Interviewer: The target is a T9SS type A sorting domain-containing protein from a Rhodothermaceae bacterium: MRGARTSIQRDPAEIPNGFTLSQNYPNPFNPQTKIEFEMKDGGFAKLKVYDVLGREVATLVDEHLAAGKYTATFNAANTLASGTYVYQLEVAGHRLSGKMMLVK

The starting nanobody, numbered sequentially, is: EVQLVESGGGLVQPGGSLRLSCAASGSIFGVLMMAWYRQAPGKGRELVAGIWDDGDKIYADSVKGRFTISRDNAKNTLYLQMNSLRPEDTAVYYCAFLMISRRRSSIRLYWGQGTLVTVSS

Predicted complex (target, then binder):
């Protein structure tokens, strides 16, 4: 199993001007954090979490999404160690990344 | 595609210093973190120090205050200054770049061959 189940919520507000990936909040987190992102165009979106060894520890988004603003929730499995993790959004040829700190 | 070559390892007495270097060549794009890892005999590899693409530095707790990571982007070279060395720092030290991969997982580590550091009387 790759990681914690997630949920994604679309904000019905105006269409964004571009593709963005925000810093997670809270950060540091334990065990839950939220990651906001924006898509000016629809496309197949992948939002994944990796540890510092480059191992995929979660998939938060792996589906076609319309243009809009989204919030994904990450719940770290209790087997994950405290430390830094990378989250990456891949959509419409864009790859955006951030880092977040799990503190148990 | 990227090639990483470490140097600077060797035998040093406790309390001594070493400076490791990592020369990078080949295709270097989409680098998220440049880092040093180490593997002691019988142990797994652990992150020692890293520099993120935004310039943030991270260190393992066991080396904070003793080790300093730095880079020279003009030379594509990563450094690890290791001061106040202890016997428990004995390990093979690896340079690794955490990079975007186009063909598999979106992120992958690319490793050098390693350089041995021995801290012993």
């Amino acid at each position: 199993m790759r990681g914690a189940r997630t949920s994604i919520q679309r904000d019905p507000a105006e269409i964004p001007n571009g593709f963005t990936l925000s810093q997670n909040y809270p950060n540091p987190f334990n065990p839950q954090t939220k990651i906001e992102f924006e898509m000016k165009d629809g496309g197949f979106a992948k939002l994944k979490v990796y540890d510092v060894l480059g191992r995929e520890v979660a998939t938060l988004v792996d589906e076609h999404l319309a243009a809009g603003k989204y919030t994904a929730t990450f719940n770290a499995a209790n087997t994950l160690a405290s430390g830094t993790y990378v989250y990456q959004l891949e959509v419409a040829g864009h790859r955006l990344s951030g880092k977040m700190m799990l503190v148990k | 595609e990227v090639q990483l070559v470490e140097s600077g390892g060797g035998l040093v007495q406790p309390g001594g210093s070493l400076r490791l270097s990592c020369a990078a060549s080949g295709s270097i794009f989409g680098v998220l973190m440049m880092a040093w890892y180490r593997q002691a005999p019988g142990k797994g590899r652990e992150l020692v120090a890293g520099i993120w693409d935004d310039g943030d530095k991270i260190y393992a707790d066991s080396v904070k205050g003793r080790f300093t990571i730095s880079r020279d982007n003009a030379k594509n070279t990563l450094y690890l200054q290791m001061n106040s060395l202890r016997p428990e720092d004995t390990a093979v030290y690896y340079c690794a770049f955490l990079m975007i991969s186009r063909r598999r997982s979106s992120i992958r580590l690319y490793w050098g061959q390693g350089t041995l550091v021995t801290v012993s009387s």

Designer: Every structure and binding outcome here is computed, not measured.

Interviewer: How does S101L in the nanobody's CDR3 change predicted binding?

Designer: It leaves it about as is. A backbone hydrogen bond to the target's R95 disappears, as does binder I100's packing there, so neither seems essential.

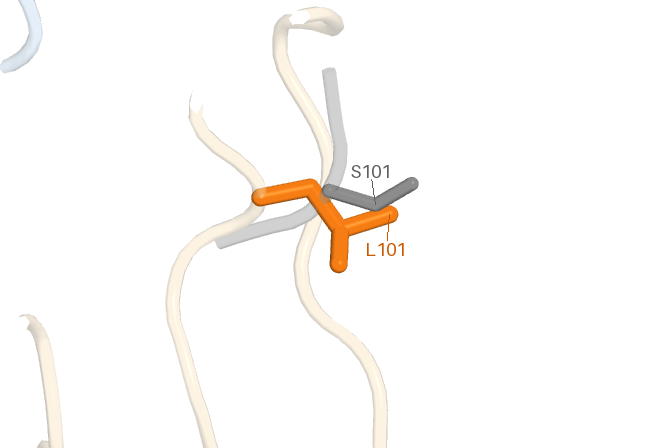
S101L, with no target residue close enough to draw; close-ups show old side chains gray, new ones orange and target residues blue. Each close-up shows one of several predicted models, with close polar atoms joined by dashes; some don't hold up in repeat predictions, and the text doesn't count them.

Interviewer: With S106I, also in CDR3, would the binder hold on more firmly?

Designer: No, less firmly, the predictions say. Serine only grazes the target's Y50 and Q88, and isoleucine yields no reliable pose. A branched, greasy side chain may suit that partly polar spot poorly.

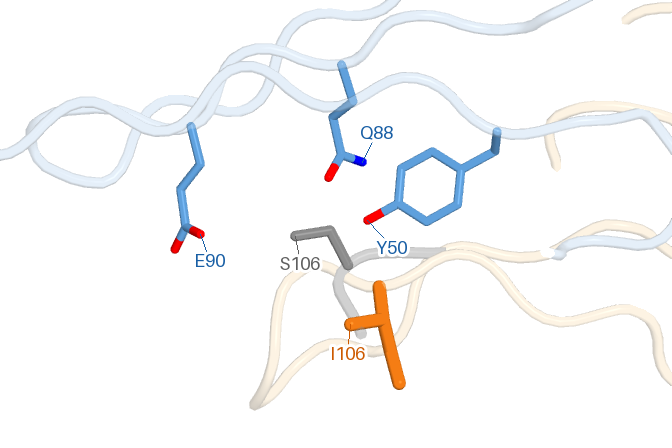
S106I beside target Y50, Q88 and E90.

Interviewer: True or false: L109F in CDR3 weakens predicted binding.

Designer: True, and greatly. Leucine rests against the target's loop residue L53, whereas phenylalanine leaves the binder without a convincing placement. The ring is probably too bulky.

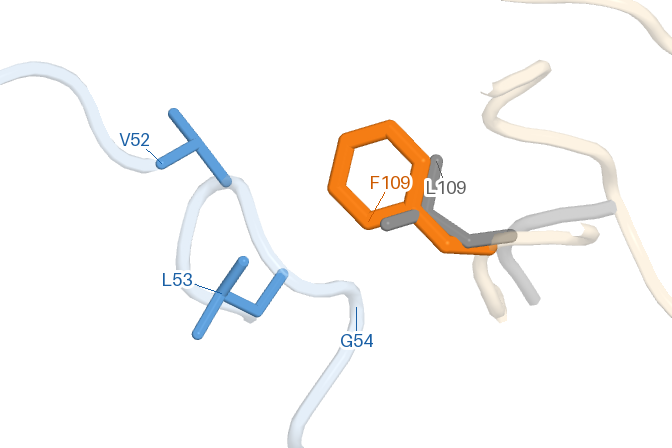
L109F beside target V52, L53 and G54.

Interviewer: What do M33I, D54N, D56E and S106H do together?

Designer: They sharply erode predicted binding, and no dependable pose remains. In CDR2, D54 and D56 both form salt bridges with the target's K99. Neutralizing one and lengthening the other could disrupt that pairing, but the CDR1 and CDR3 mutations may also contribute.

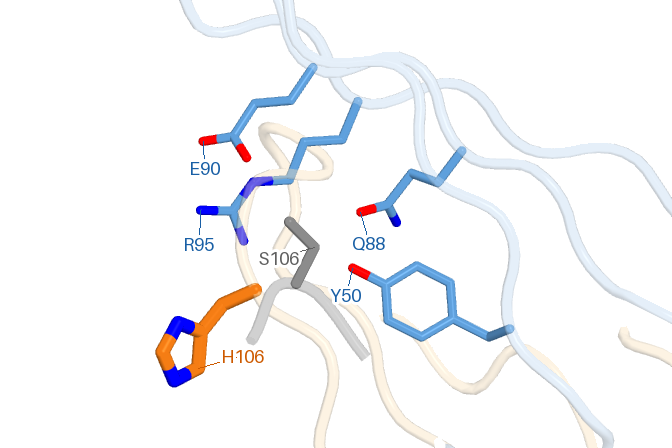
S106H, with the variant laid onto the earlier pose, near target Y50, Q88, E90 and R95.

Interviewer: Would D54G, L98D, S101L and L109N give a firmer hold?

Designer: No, a far weaker one is predicted, with the pose uncertain. This variant removes a salt bridge and makes two leucines polar near the target's hydrophobic V52 and L53. Only S101L has been seen alone, with little effect, so I can't single out a cause.

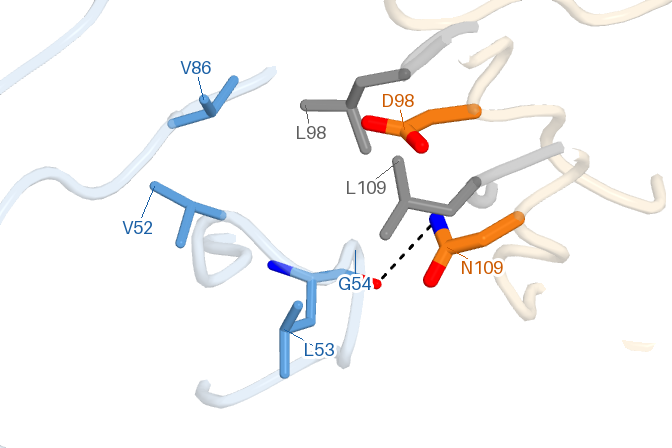
L98D and L109N near target V52, L53, G54 and V86.

Interviewer: True or false: L98S alone, in CDR3, makes a weaker binder.

Designer: True, much weaker in the model, with no trustworthy pose. L98 only brushes the target's V52, G54 and V86, so contacts hardly explain it. Perhaps leucine supports CDR3's shape or keeps water off that patch.

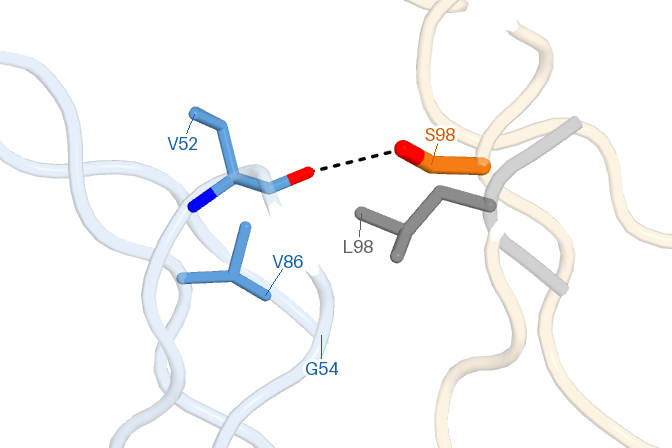
L98S near target V52, G54 and V86.

Interviewer: How does D54Y affect binding?

Designer: Predicted binding falls steeply, and the placement becomes unreliable. Aspartate pairs with the target's positive K99, while tyrosine is large and uncharged and cannot replace that salt bridge.

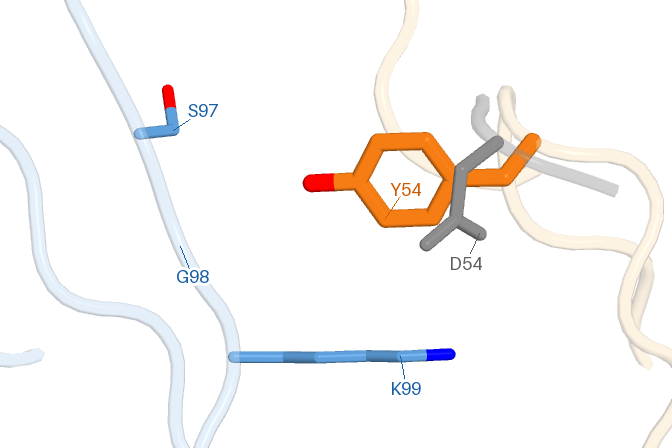
D54Y near target S97, G98 and K99.

Interviewer: Would D54E tighten the grip?

Designer: No, it is predicted to loosen it. The salt bridge to target K99 survives, so charge appears to be only part of the requirement. Glutamate's extra carbon may make the geometry less favorable.

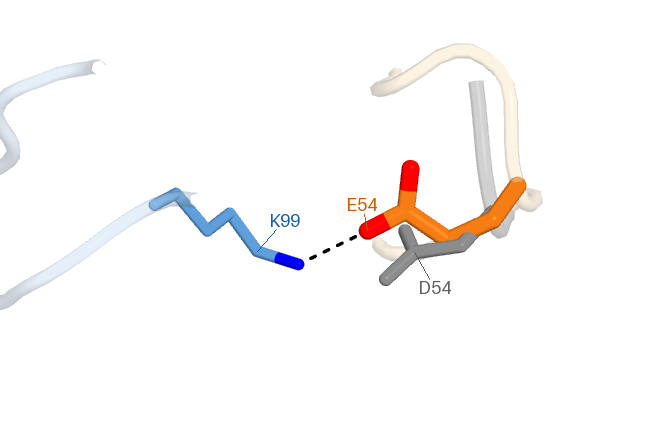
D54E beside target K99.

Interviewer: True or false: M33L in CDR1 weakens binding.

Designer: False; predicted binding barely shifts. Leucine sits against the target's V52, which methionine only skims, but the closer contact brings no clear gain.

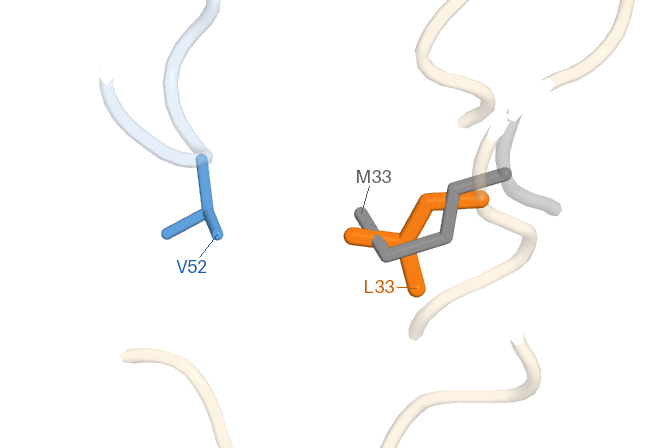
M33L beside target V52.

Interviewer: What does I58E in CDR2 do?

Designer: It greatly boosts predicted binding. Isoleucine has no consistent target contact, whereas glutamate hydrogen-bonds to T84 on a target strand. Giving that hydroxyl a partner plausibly explains the gain, even though binder I100 stops packing against target R95. This variant becomes the template, the design that further mutations build on.

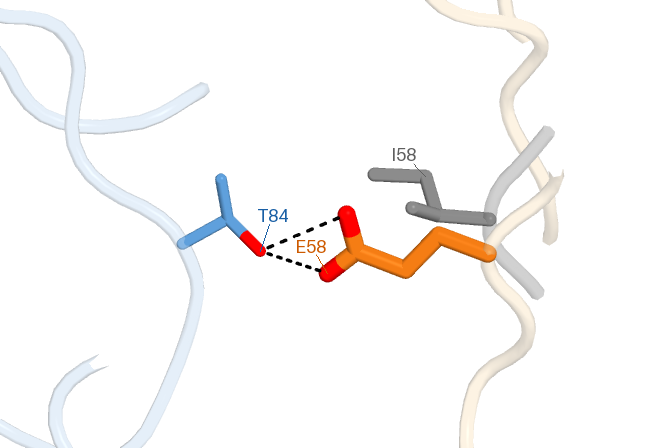
I58E beside target T84.

Interviewer: With R104D in CDR3, would the binder hold on more firmly?

Designer: No, about as firmly as the template, by prediction. Arginine has no stable contact, and aspartate just grazes the target's E90. Binder S105 gains a backbone hydrogen bond to target Q88, while framework L47 loses its packing on target V52, so the changes may cancel.

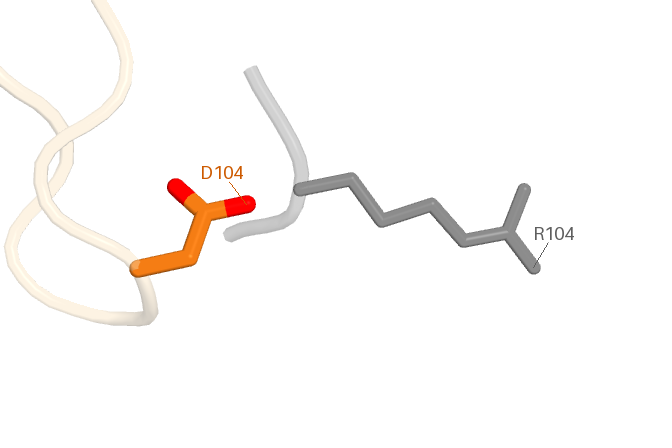
R104D, with the old binder laid onto the new pose and no target residue close enough to draw.

Interviewer: True or false: combining L32D, S106R, I107L and L109V weakens binding.

Designer: True, severely in the prediction, and no credible pose emerges. In the template, I107 nestles against the target's Y50, V86 and Q88. Reshaping it could hurt, as could a charge at CDR1 position 32, near target V86, but the four effects can't be separated.

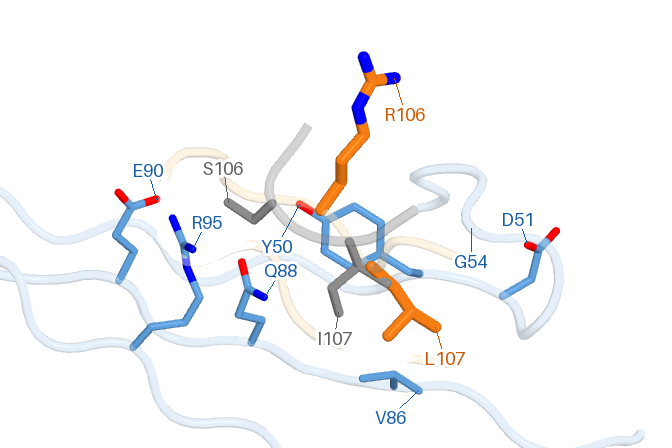
I107L and S106R near target Y50, V86, Q88, E90 and R95.

Interviewer: How does S105G in CDR3 change binding?

Designer: It leaves predicted binding much as it is. Serine lightly touches the target's Y50, and glycine instead makes a backbone hydrogen bond to target Q88. That exchange is not enough to displace the template.

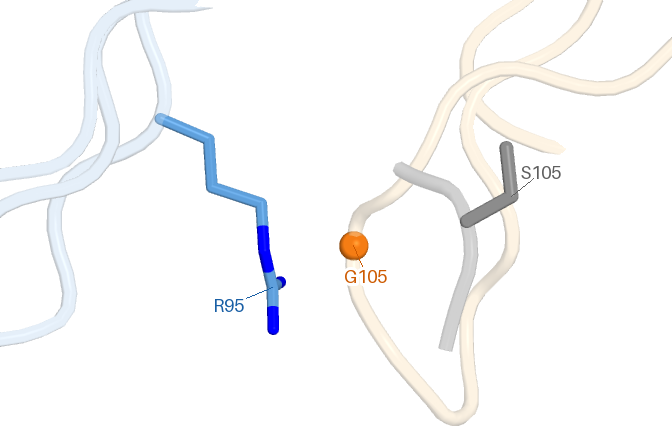
S105G near target R95, with the old binder laid onto the new pose.

Interviewer: Would L32F, S106L, I107V and L109M strengthen the hold?

Designer: No, the modelled hold is far weaker, and the pose is in doubt. All four new residues are hydrophobic, but they alter the shapes facing the target's Y50, L53 and V86. Greasiness alone seems insufficient, though no one mutation can be blamed.

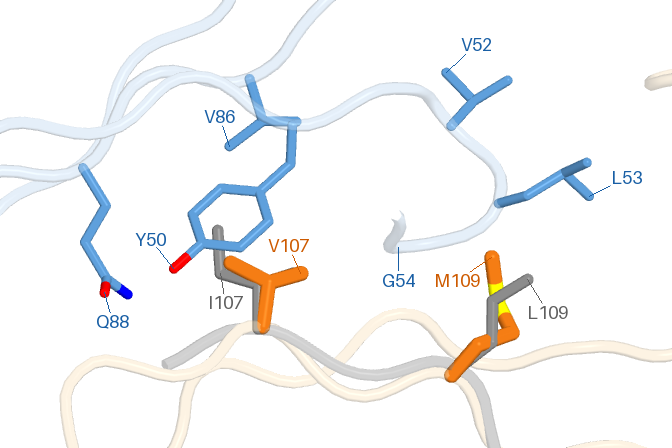
I107V and L109M near target Y50, V52, L53, V86 and Q88.

Interviewer: True or false: L109V alone makes a weaker binder.

Designer: False, it is predicted to be stronger. Valine keeps the packing against target L53, while binder I107 loses its contact with target Q88. The contacts don't explain the gain, though a smaller side chain may fit more comfortably. This is the new template, and it suggests that the earlier combination containing L109V suffered from its other mutations.

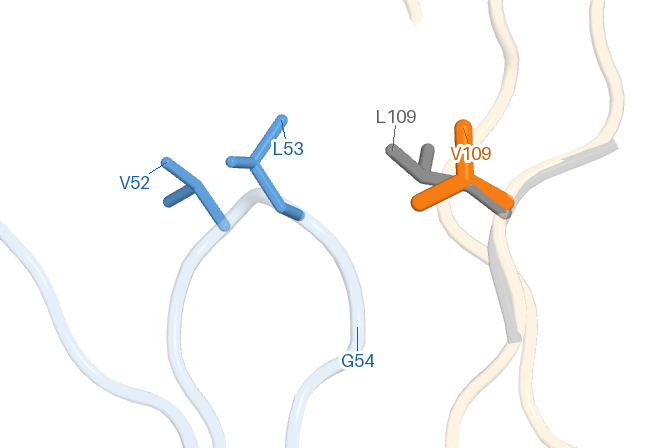
L109V beside target V52, L53 and G54.

Interviewer: What does W52F in CDR2 do?

Designer: It erodes predicted binding heavily. Tryptophan spans the target's V52, T84, V86 and K99, but phenylalanine reaches only T84 and K99. The double ring appears necessary to cover both valines.

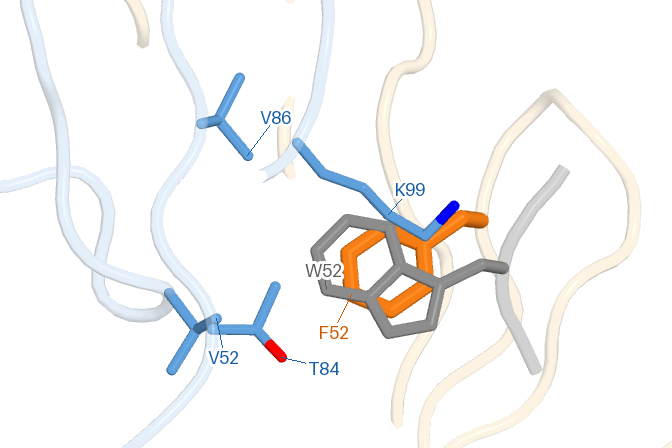
W52F among target V52, T84, V86 and K99.

Interviewer: Would R108K in CDR3 make the grip firmer?

Designer: No, it is computed to be about the same. Neither positive side chain keeps a lasting target contact. Binder S101 regains its backbone hydrogen bond to target R95, again with little consequence.

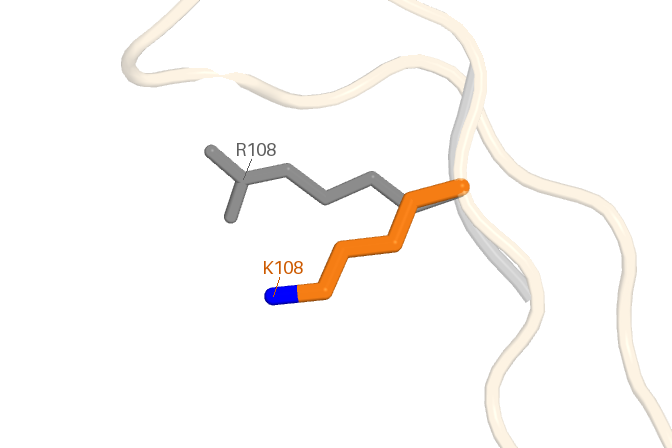
R108K, with no target residue close enough to draw.

Interviewer: True or false: M99K, R104D, S105G and S106N, all in CDR3, weaken binding.

Designer: False, predicted binding strengthens, and this becomes the template. N106 hydrogen-bonds to the target's Y50, which serine only brushed. G105 trades serine's hydrogen bonds with target Y50 and E90 for a backbone bond to Q88, and binder I107 packs against Q88 again. The binder's K99 makes no steady contact, and D104 only skims target R95.

R104D and S105G each changed little on an earlier template. That makes S106N a plausible contributor, but no variant isolates it.

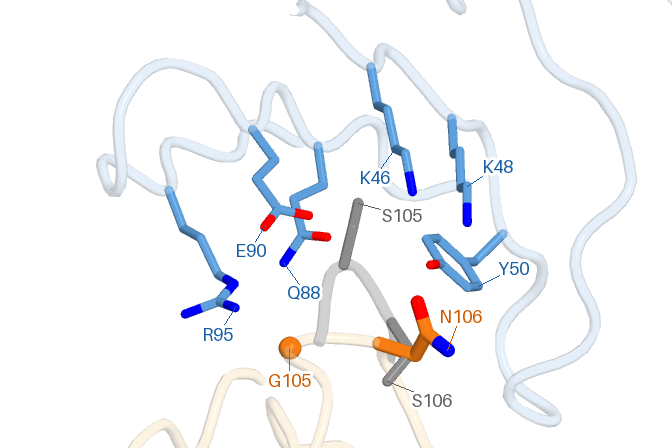
S105G and S106N near target K48, Y50, Q88, E90 and R95.

Interviewer: How does V109F change binding?

Designer: Predicted binding drops sharply. Valine's snug contact with target L53 gives way to an unreliable pose. As with L109F, the ring seems too large for this position.

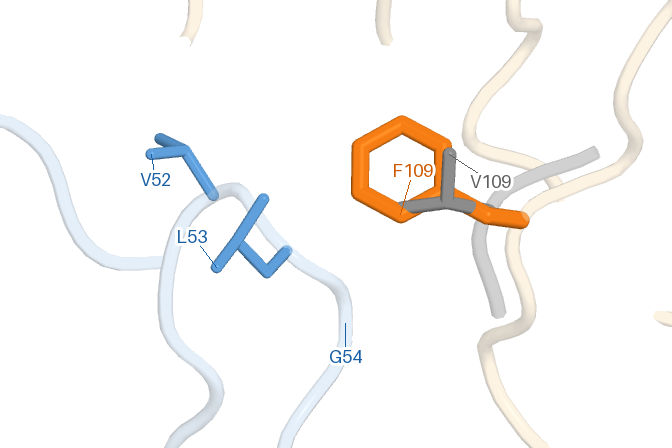
V109F beside target V52, L53 and G54.

Interviewer: Which design is best overall?

Designer: The template carrying I58E, M99K, R104D, S105G, S106N and L109V. It is predicted to bind far better than the starting nanobody, with a confidently modelled interface. Its sequence is: EVQLVESGGGLVQPGGSLRLSCAASGSIFGVLMMAWYRQAPGKGRELVAGIWDDGDKEYADSVKGRFTISRDNAKNTLYLQMNSLRPEDTAVYYCAFLKISRRDGNIRVYWGQGTLVTVSS

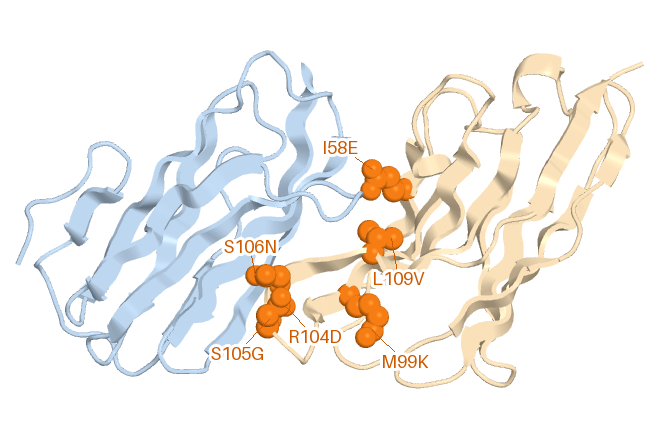
The final complex, with the target pale blue, the binder pale orange and side chains that differ from the start as orange spheres.

Interviewer: What does this target want from a binder?

Designer: The predictions favor well-fitted hydrophobic cover for the target's V52 and L53 loop. Binder M33, L47, V109 and W111 supply it, along with framework Y37, which also hydrogen-bonds to the backbone of target V52. Position 109 does best with compact valine, and position 98 with its leucine.

In CDR2, they favor tryptophan at 52 to span the target's valines, aspartates at 54 and 56 to pair with target K99, and glutamate at 58 to reach target T84. In CDR3, the best design lays I107 across target Y50, V86 and Q88, with G105 and N106 adding hydrogen bonds. Positions 101, 104 and 108 tolerate the substitutions tried.

The changes to avoid, on these predictions, are phenylalanine at 109, a smaller ring at 52, serine at 98, isoleucine at 106, and lengthening or neutralizing the aspartate at 54.